# Reading an interface: a nanobody against a bacterial adenylyltransferase

The target, a probable nicotinate-nucleotide adenylyltransferase from Actinomycetota: MSSAGGAAIGVLGSAFNPPHLGHLALAQEAAWQLGLEEVILVPTGNAPHKRIAEDPGREVRMEMTELAAADDDRFSVSALEVEREGPSYTYETLEALAEERADRELVFVMGADAAVGLESWRQPERVVELANIAVARRAGVSDAEVAATMRSLGCEGRATMLEMPQFGVSSSTVRERAGQGRPLRYLVPDAVAEMIEERGIYR

The starting nanobody: EVKLVESGGGLVQPGGSLRLSCAASGSIFRDYDMGWYRQTPGKQRDLVADITSVGKTNYGDSVKGRFTISRDNTKNTVYLQMNSLKPEDTAVYYCYGDHELGEPYWGQGTQVTVSS

Numbering runs sequentially along each chain, not by an antibody scheme. The target site includes a loop bearing H49, K50, R51 and E54, a pocket around S14 and G111, a helical patch from D113 to W121, and a helix bearing S172, R175 and E176. The binder's CDR3 reaches into the pocket, while CDR1 lies near target D113 and CDR2 near target S172.

All structures and binding outcomes here are computed, not measured. Each candidate is made from the baseline, the best design so far, and compared with it.

## 1. T52Q

Problem: After T52Q in CDR2, does the binder bind more or less avidly?

Solution: More avidly, the prediction says. T52 only grazes the target, whereas Q52 rests against target A53 and hydrogen-bonds to E54, S172 and R175. The longer amide probably reaches polar partners that threonine cannot. The swap enters the baseline.

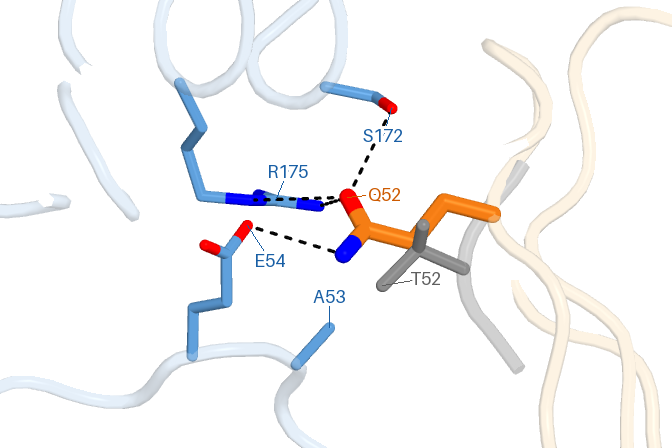
T52Q beside target A53, E54, S172 and R175, with the old side chain gray, the new one orange and target residues blue. Here and below, any dashes link polar atoms that lie close in one sampled model; the text follows the consensus of the predictions, so the two can differ.

## 2. D98Q

Problem: Is the D98Q variant, changed in CDR3, a stronger or weaker binder than the baseline?

Solution: Weaker, as modelled. D98 hardly meets target R51, while Q98 lies against target K50 and bonds to the R51 backbone. However, binder D31 loses its salt bridge to target R138, and binder Y32 its bond to target D113. These losses may outweigh the gain.

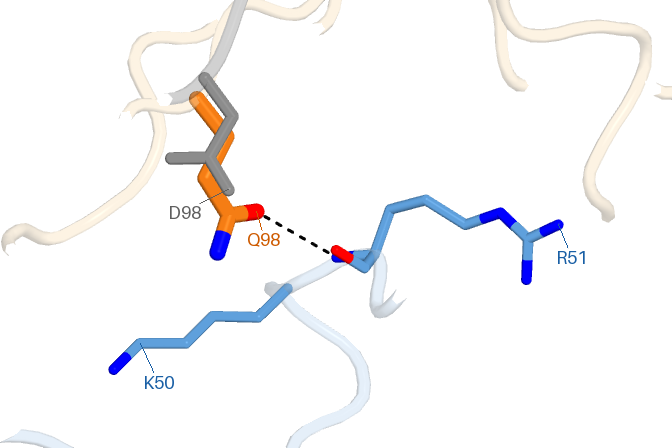
D98Q with target K50 and R51.

## 3. D98Y

Problem: Would the binder bind better or worse after D98Y in CDR3?

Solution: Worse, by prediction. The ring only brushes target A15 and T44. Binder D31 again loses target R138, and binder E100 loses a backbone bond to target S14. In this setting, the added bulk seems to earn little.

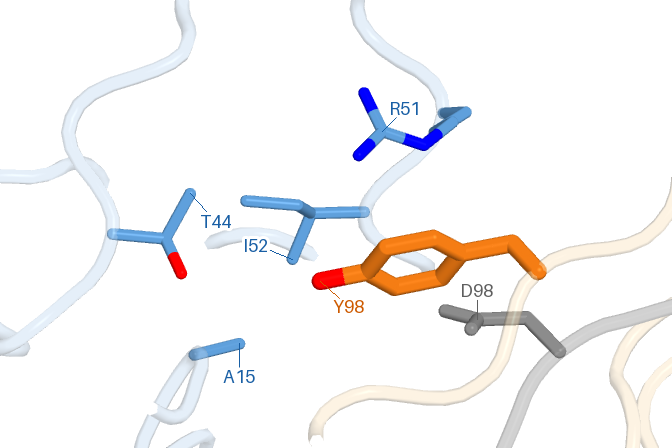
D98Y with target A15, T44, R51 and I52.

## 4. G26A and L101E

Problem: Would you expect G26A in CDR1 and L101E in CDR3 to help the binder engage the target?

Solution: Yes, they are predicted to help. Position 26 has no lasting contact before or after. L101 leans on target G111, whereas E101 hydrogen-bonds to its backbone, plausibly a better match for a polar pocket. Binder S27 also gains a bond to target E145. This comparison cannot divide the credit, and both swaps join the baseline.

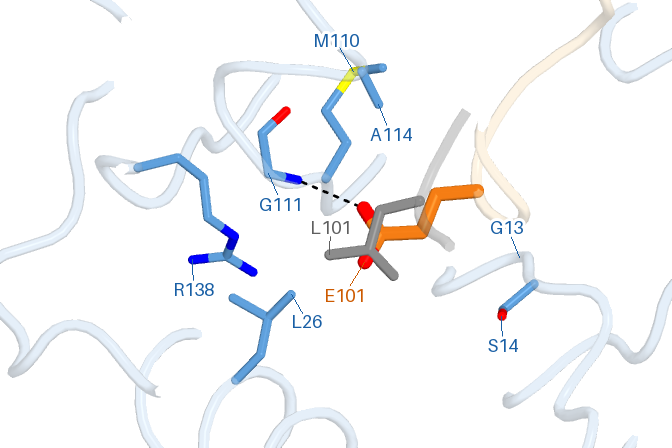
L101E among target G13, S14, L26, M110, G111, A114 and R138.

## 5. D50K

Problem: After D50K in CDR2, is binding more or less avid?

Solution: Far less avid, in the model. D50 forms a salt bridge with target R51, but the lysine manages only a backbone hydrogen bond there. Placing a positive charge beside an arginine-bearing loop is the likely cost.

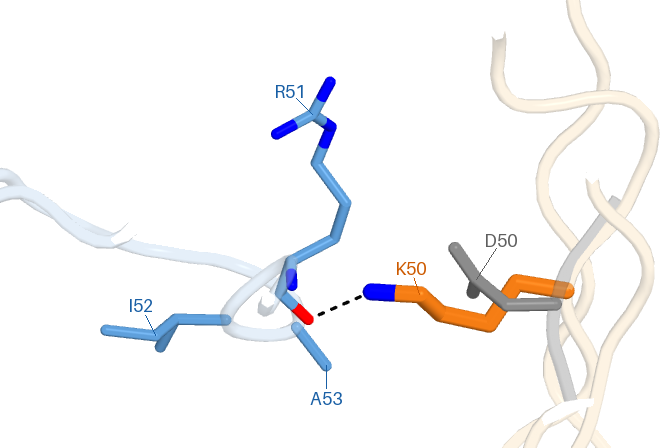
D50K with target R51, I52 and A53.

## 6. V54W and P104F

Problem: Do V54W in CDR2 and P104F in CDR3 make a stronger or weaker binder?

Solution: A much weaker one is predicted. W54 keeps valine's contacts with target S172 and E176, adding a bond to the S172 backbone. P104 sits against target P48 and K50, and F104 against A47, P48 and R51. These contacts do not explain the drop, though extra bulk or the loss of proline's rigidity might.

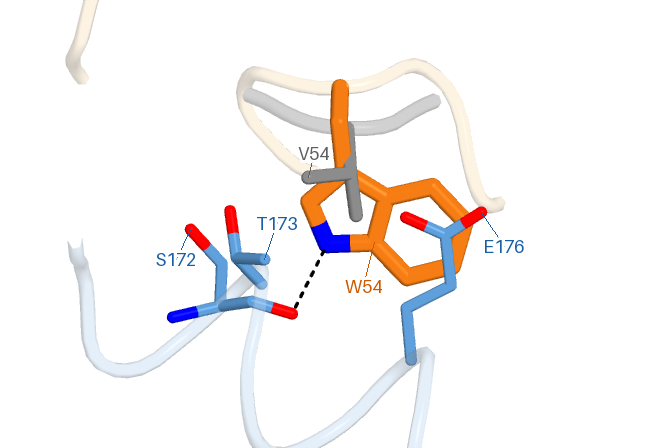
V54W with target S172, T173 and E176.

## 7. S27R and D98E

Problem: Would binding be better or worse after S27R in CDR1 and D98E in CDR3?

Solution: Worse, the model suggests. R27 gives up serine's hydrogen bond to target E145 and only skims G140. In this baseline D98 forms a salt bridge with target K50, which E98 loses despite carrying the same charge. Either loss could matter.

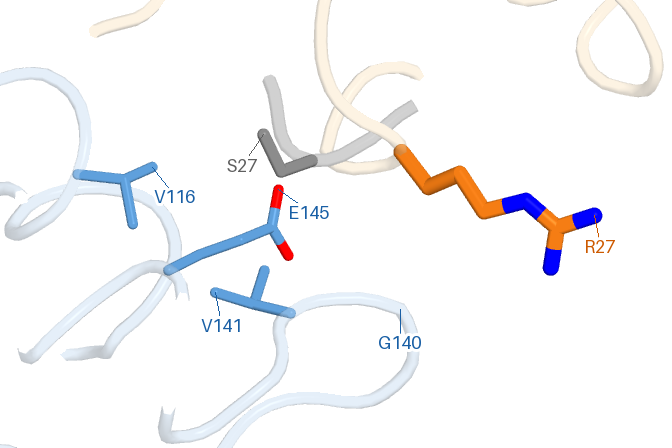
S27R with target V116, G140, V141 and E145.

## 8. H99E and E101L

Problem: Would you expect H99E and E101L, both in CDR3, to help engagement?

Solution: No, they are expected to hinder it. H99 bonds to target D113 and nestles against D113 and A114, whereas E99 puts acid beside acid. L101 loses the bond to the target G111 backbone and touches the pocket only lightly. Both changes plausibly contribute.

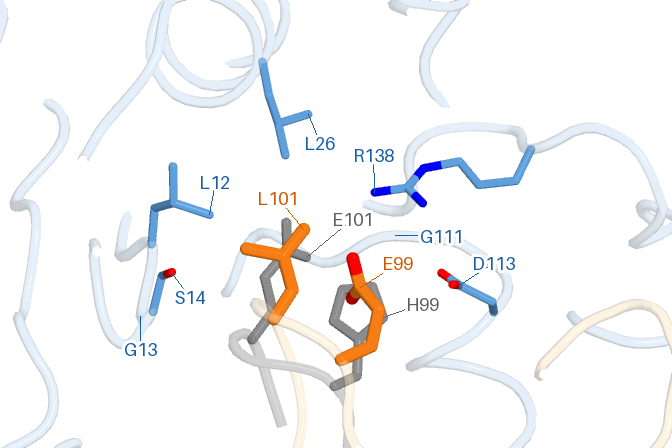
E101L and H99E with target L12, G13, S14, L26, G111, D113 and R138.

## 9. K56S

Problem: After K56S in CDR2, does the binder hold on more or less avidly?

Solution: Less avidly, by prediction. K56 lies along target E54 and forms a salt bridge with it. Short, neutral S56 makes no lasting contact. With no other contact changes evident, the lost pairing is the likely cause.

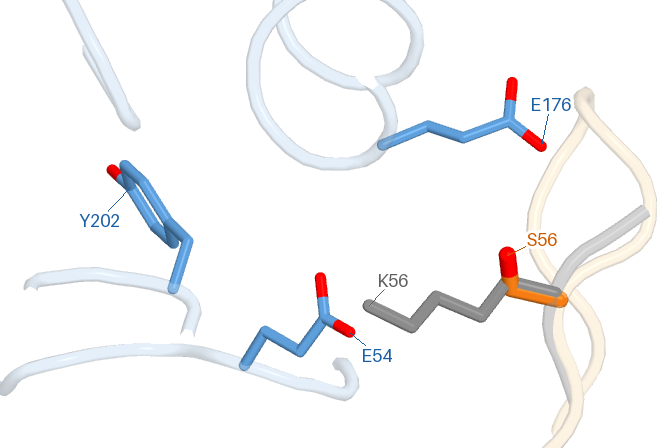
K56S with target E54, E176 and Y202.

## 10. Q52T

Problem: Is the Q52T variant, changed in CDR2, stronger or weaker than the baseline?

Solution: Weaker, as computed. Threonine gives up the contact with target A53 and the bonds to E54 and R175. Binder D33 regains a bond to target S172, apparently too little to compensate. This mirrors the first candidate.

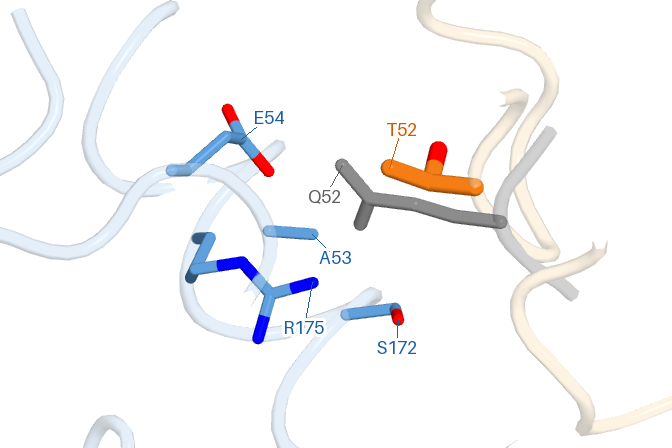
Q52T with target A53, E54, S172 and R175.

## 11. Y32F and Y105K

Problem: Would the binder do better or worse after Y32F in CDR1 and Y105K in CDR3?

Solution: Neither, predicted binding is similar. Lacking the hydroxyl, F32 loses the bond to the target D113 backbone and most of the contact. K105 stays against target S120 but loses tyrosine's contact and backbone bond with G117. Those bonds seem dispensable, at least with this pair. The baseline stands.

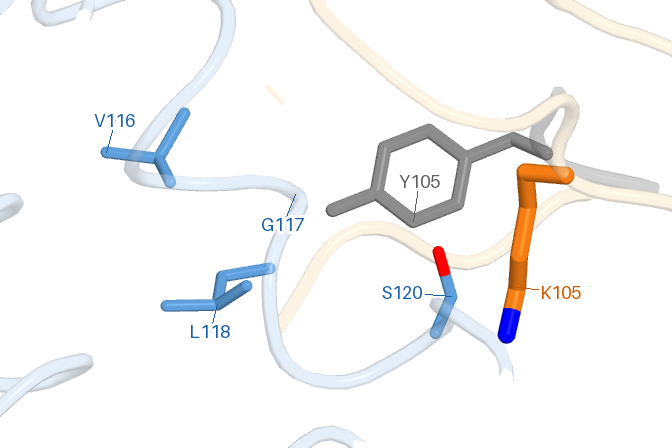
Y105K with target V116, G117, L118 and S120.

## 12. H99E and G102S

Problem: Would you expect H99E and G102S in CDR3 to help the binder engage?

Solution: No, modelled engagement suffers. G102 scarcely meets target W121, while S102 fits against both W121 and A114. But E99 again trades histidine's bond to target D113 for like charges side by side. Repulsion is a plausible cause, although serine's own effect is unresolved.

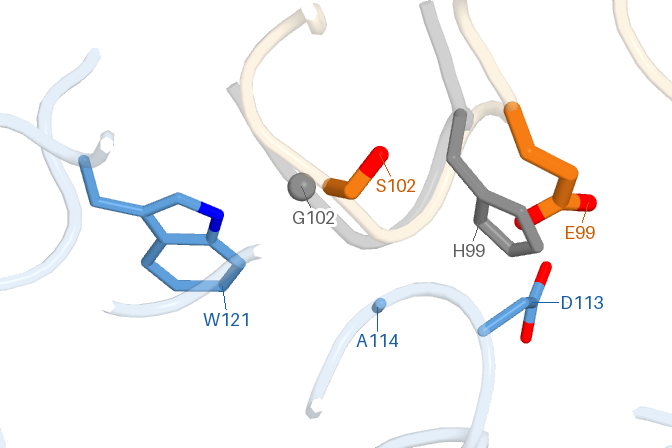
H99E and G102S with target D113, A114 and W121.

## 13. D50E and E103W

Problem: After D50E in CDR2 and E103W in CDR3, is binding more or less avid?

Solution: Much less avid, the prediction says. E50 preserves the salt bridge to target R51. E103 contacts target Y89 and W121 and bonds to the backbones of T90 and R122, but W103 keeps only W121, and the binder shifts position. Losing that anchor is the likelier culprit, though the swaps are not separated.

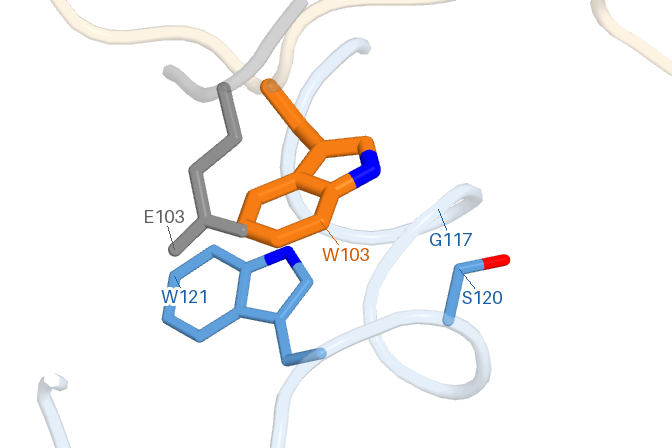
E103W with target G117, S120 and W121, the old binder laid onto the new pose.

## 14. H99F

Problem: Does H99F in CDR3 give a stronger or weaker binder?

Solution: Weaker, in the model. Phenylalanine still lies against target D113 and A114 but cannot hydrogen-bond to D113. Ring shape alone seems insufficient beside this acid.

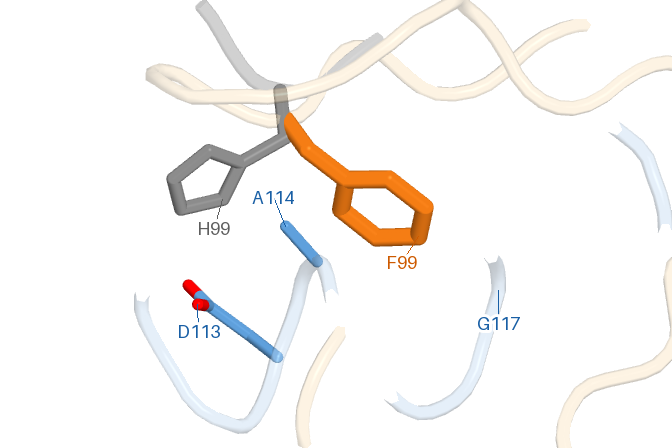
H99F with target D113, A114 and G117.

## 15. Q52D

Problem: Would binding be better or worse after Q52D in CDR2?

Solution: Neither, it is predicted to be similar. D52 replaces glutamine's contacts at target A53, E54 and R175 with a salt bridge to R175, while binder D50 loses its bridge to target R51. A firm polar link to R175 may be what both residues offer over threonine. The baseline keeps Q52.

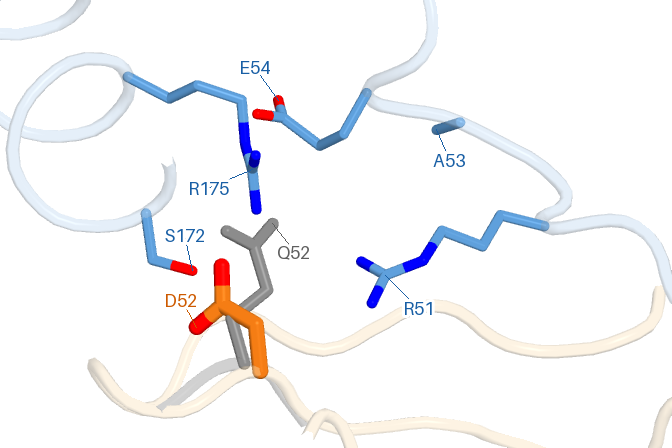
Q52D with target R51, A53, E54, S172 and R175.

## 16. E103I

Problem: Would you expect E103I in CDR3 to help engagement?

Solution: No, it is predicted to hinder it. Isoleucine settles against target H49, S120 and W121, but loses glutamate's bonds to the T90 and R122 backbones. As with tryptophan, nonpolar contact appears a poor substitute.

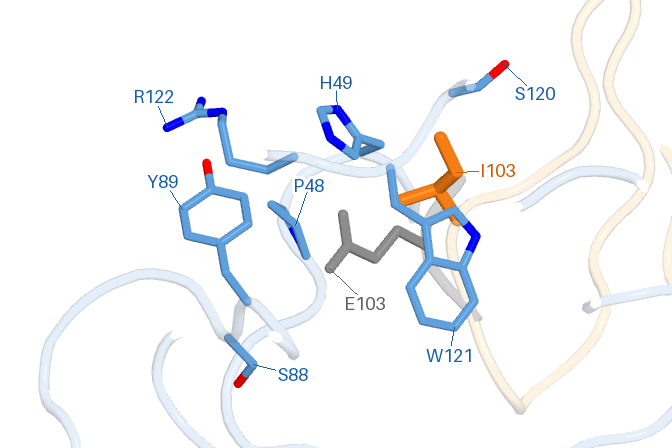
E103I with target P48, H49, S88, Y89, S120, W121 and R122.

## 17. E101L

Problem: After E101L alone in CDR3, does the binder bind more or less avidly?

Solution: Less avidly, as computed. Leucine meets hydrophobic target L12 and M110 but forfeits the bond to the G111 backbone. This isolates position 101 and suggests that glutamate contributes to the fourth candidate's gain.

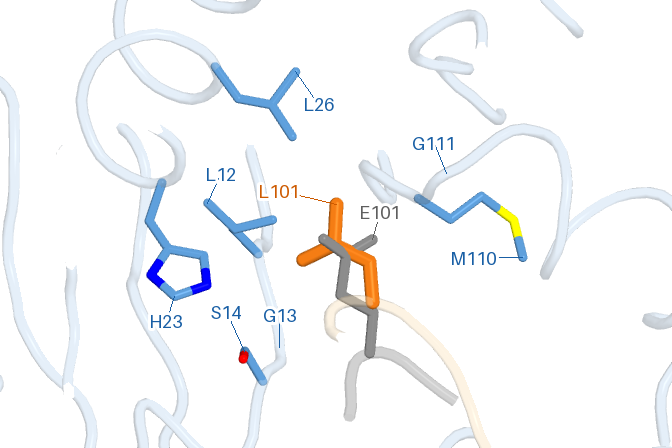
E101L with target L12, G13, S14, H23, L26, M110 and G111.

## 18. D98Y

Problem: Is D98Y in CDR3, on the present baseline, a stronger or weaker binder?

Solution: Stronger, by prediction. Position 98 exchanges its salt bridge with target K50 for ring contact with target H49. Binder Y37 also moves its contacts to H49. In the third candidate, without A26 and E101, the same ring finds no firm partner, so its value seems to depend on context. The swap is kept.

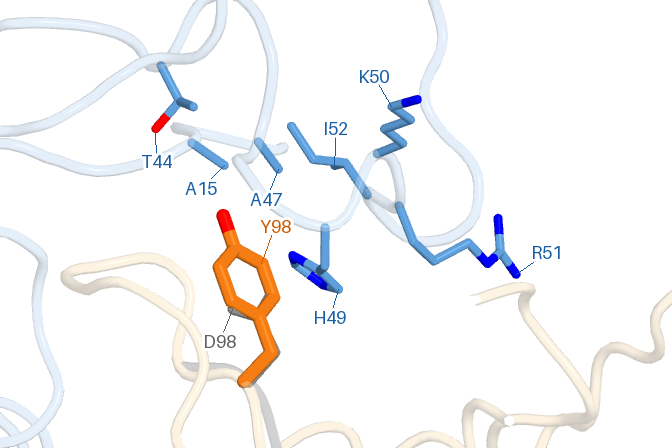
D98Y with target A15, T44, A47, H49, K50, R51 and I52.

## What this target wants

The best design carries G26A, T52Q, D98Y and L101E: EVKLVESGGGLVQPGGSLRLSCAASASIFRDYDMGWYRQTPGKQRDLVADIQSVGKTNYGDSVKGRFTISRDNTKNTVYLQMNSLKPEDTAVYYCYGYHEEGEPYWGQGTQVTVSS

Its modelled interface is confident, and it is predicted to bind far better than the starting nanobody.

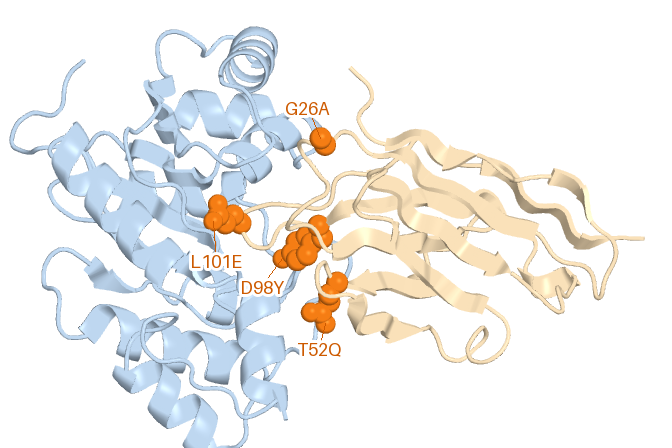
The final complex, target pale blue and binder pale orange, with side chains that differ from the start as orange spheres.

The predictions favor a CDR3 that hydrogen-bonds precisely: binder H99 to target D113, E101 to the target G111 backbone, and E103 to the target T90 and R122 backbones. In CDR2 they favor an acid at 50 facing target R51, glutamine or aspartate at 52 reaching target R175, and lysine at 56 paired with target E54.

Tyrosine at binder 98 is favored with A26 and E101 present, where it joins binder Y37, Y96 and W106 around target H49. Binder positions 32 and 105 look more tolerant.

The predictions disfavor nonpolar replacements at binder 99, 101 and 103, a positive charge at 50, serine at 56, and the paired enlargement of 54 and 104. An acid at 99, next to target D113, also looks best avoided, although it appears only alongside other swaps.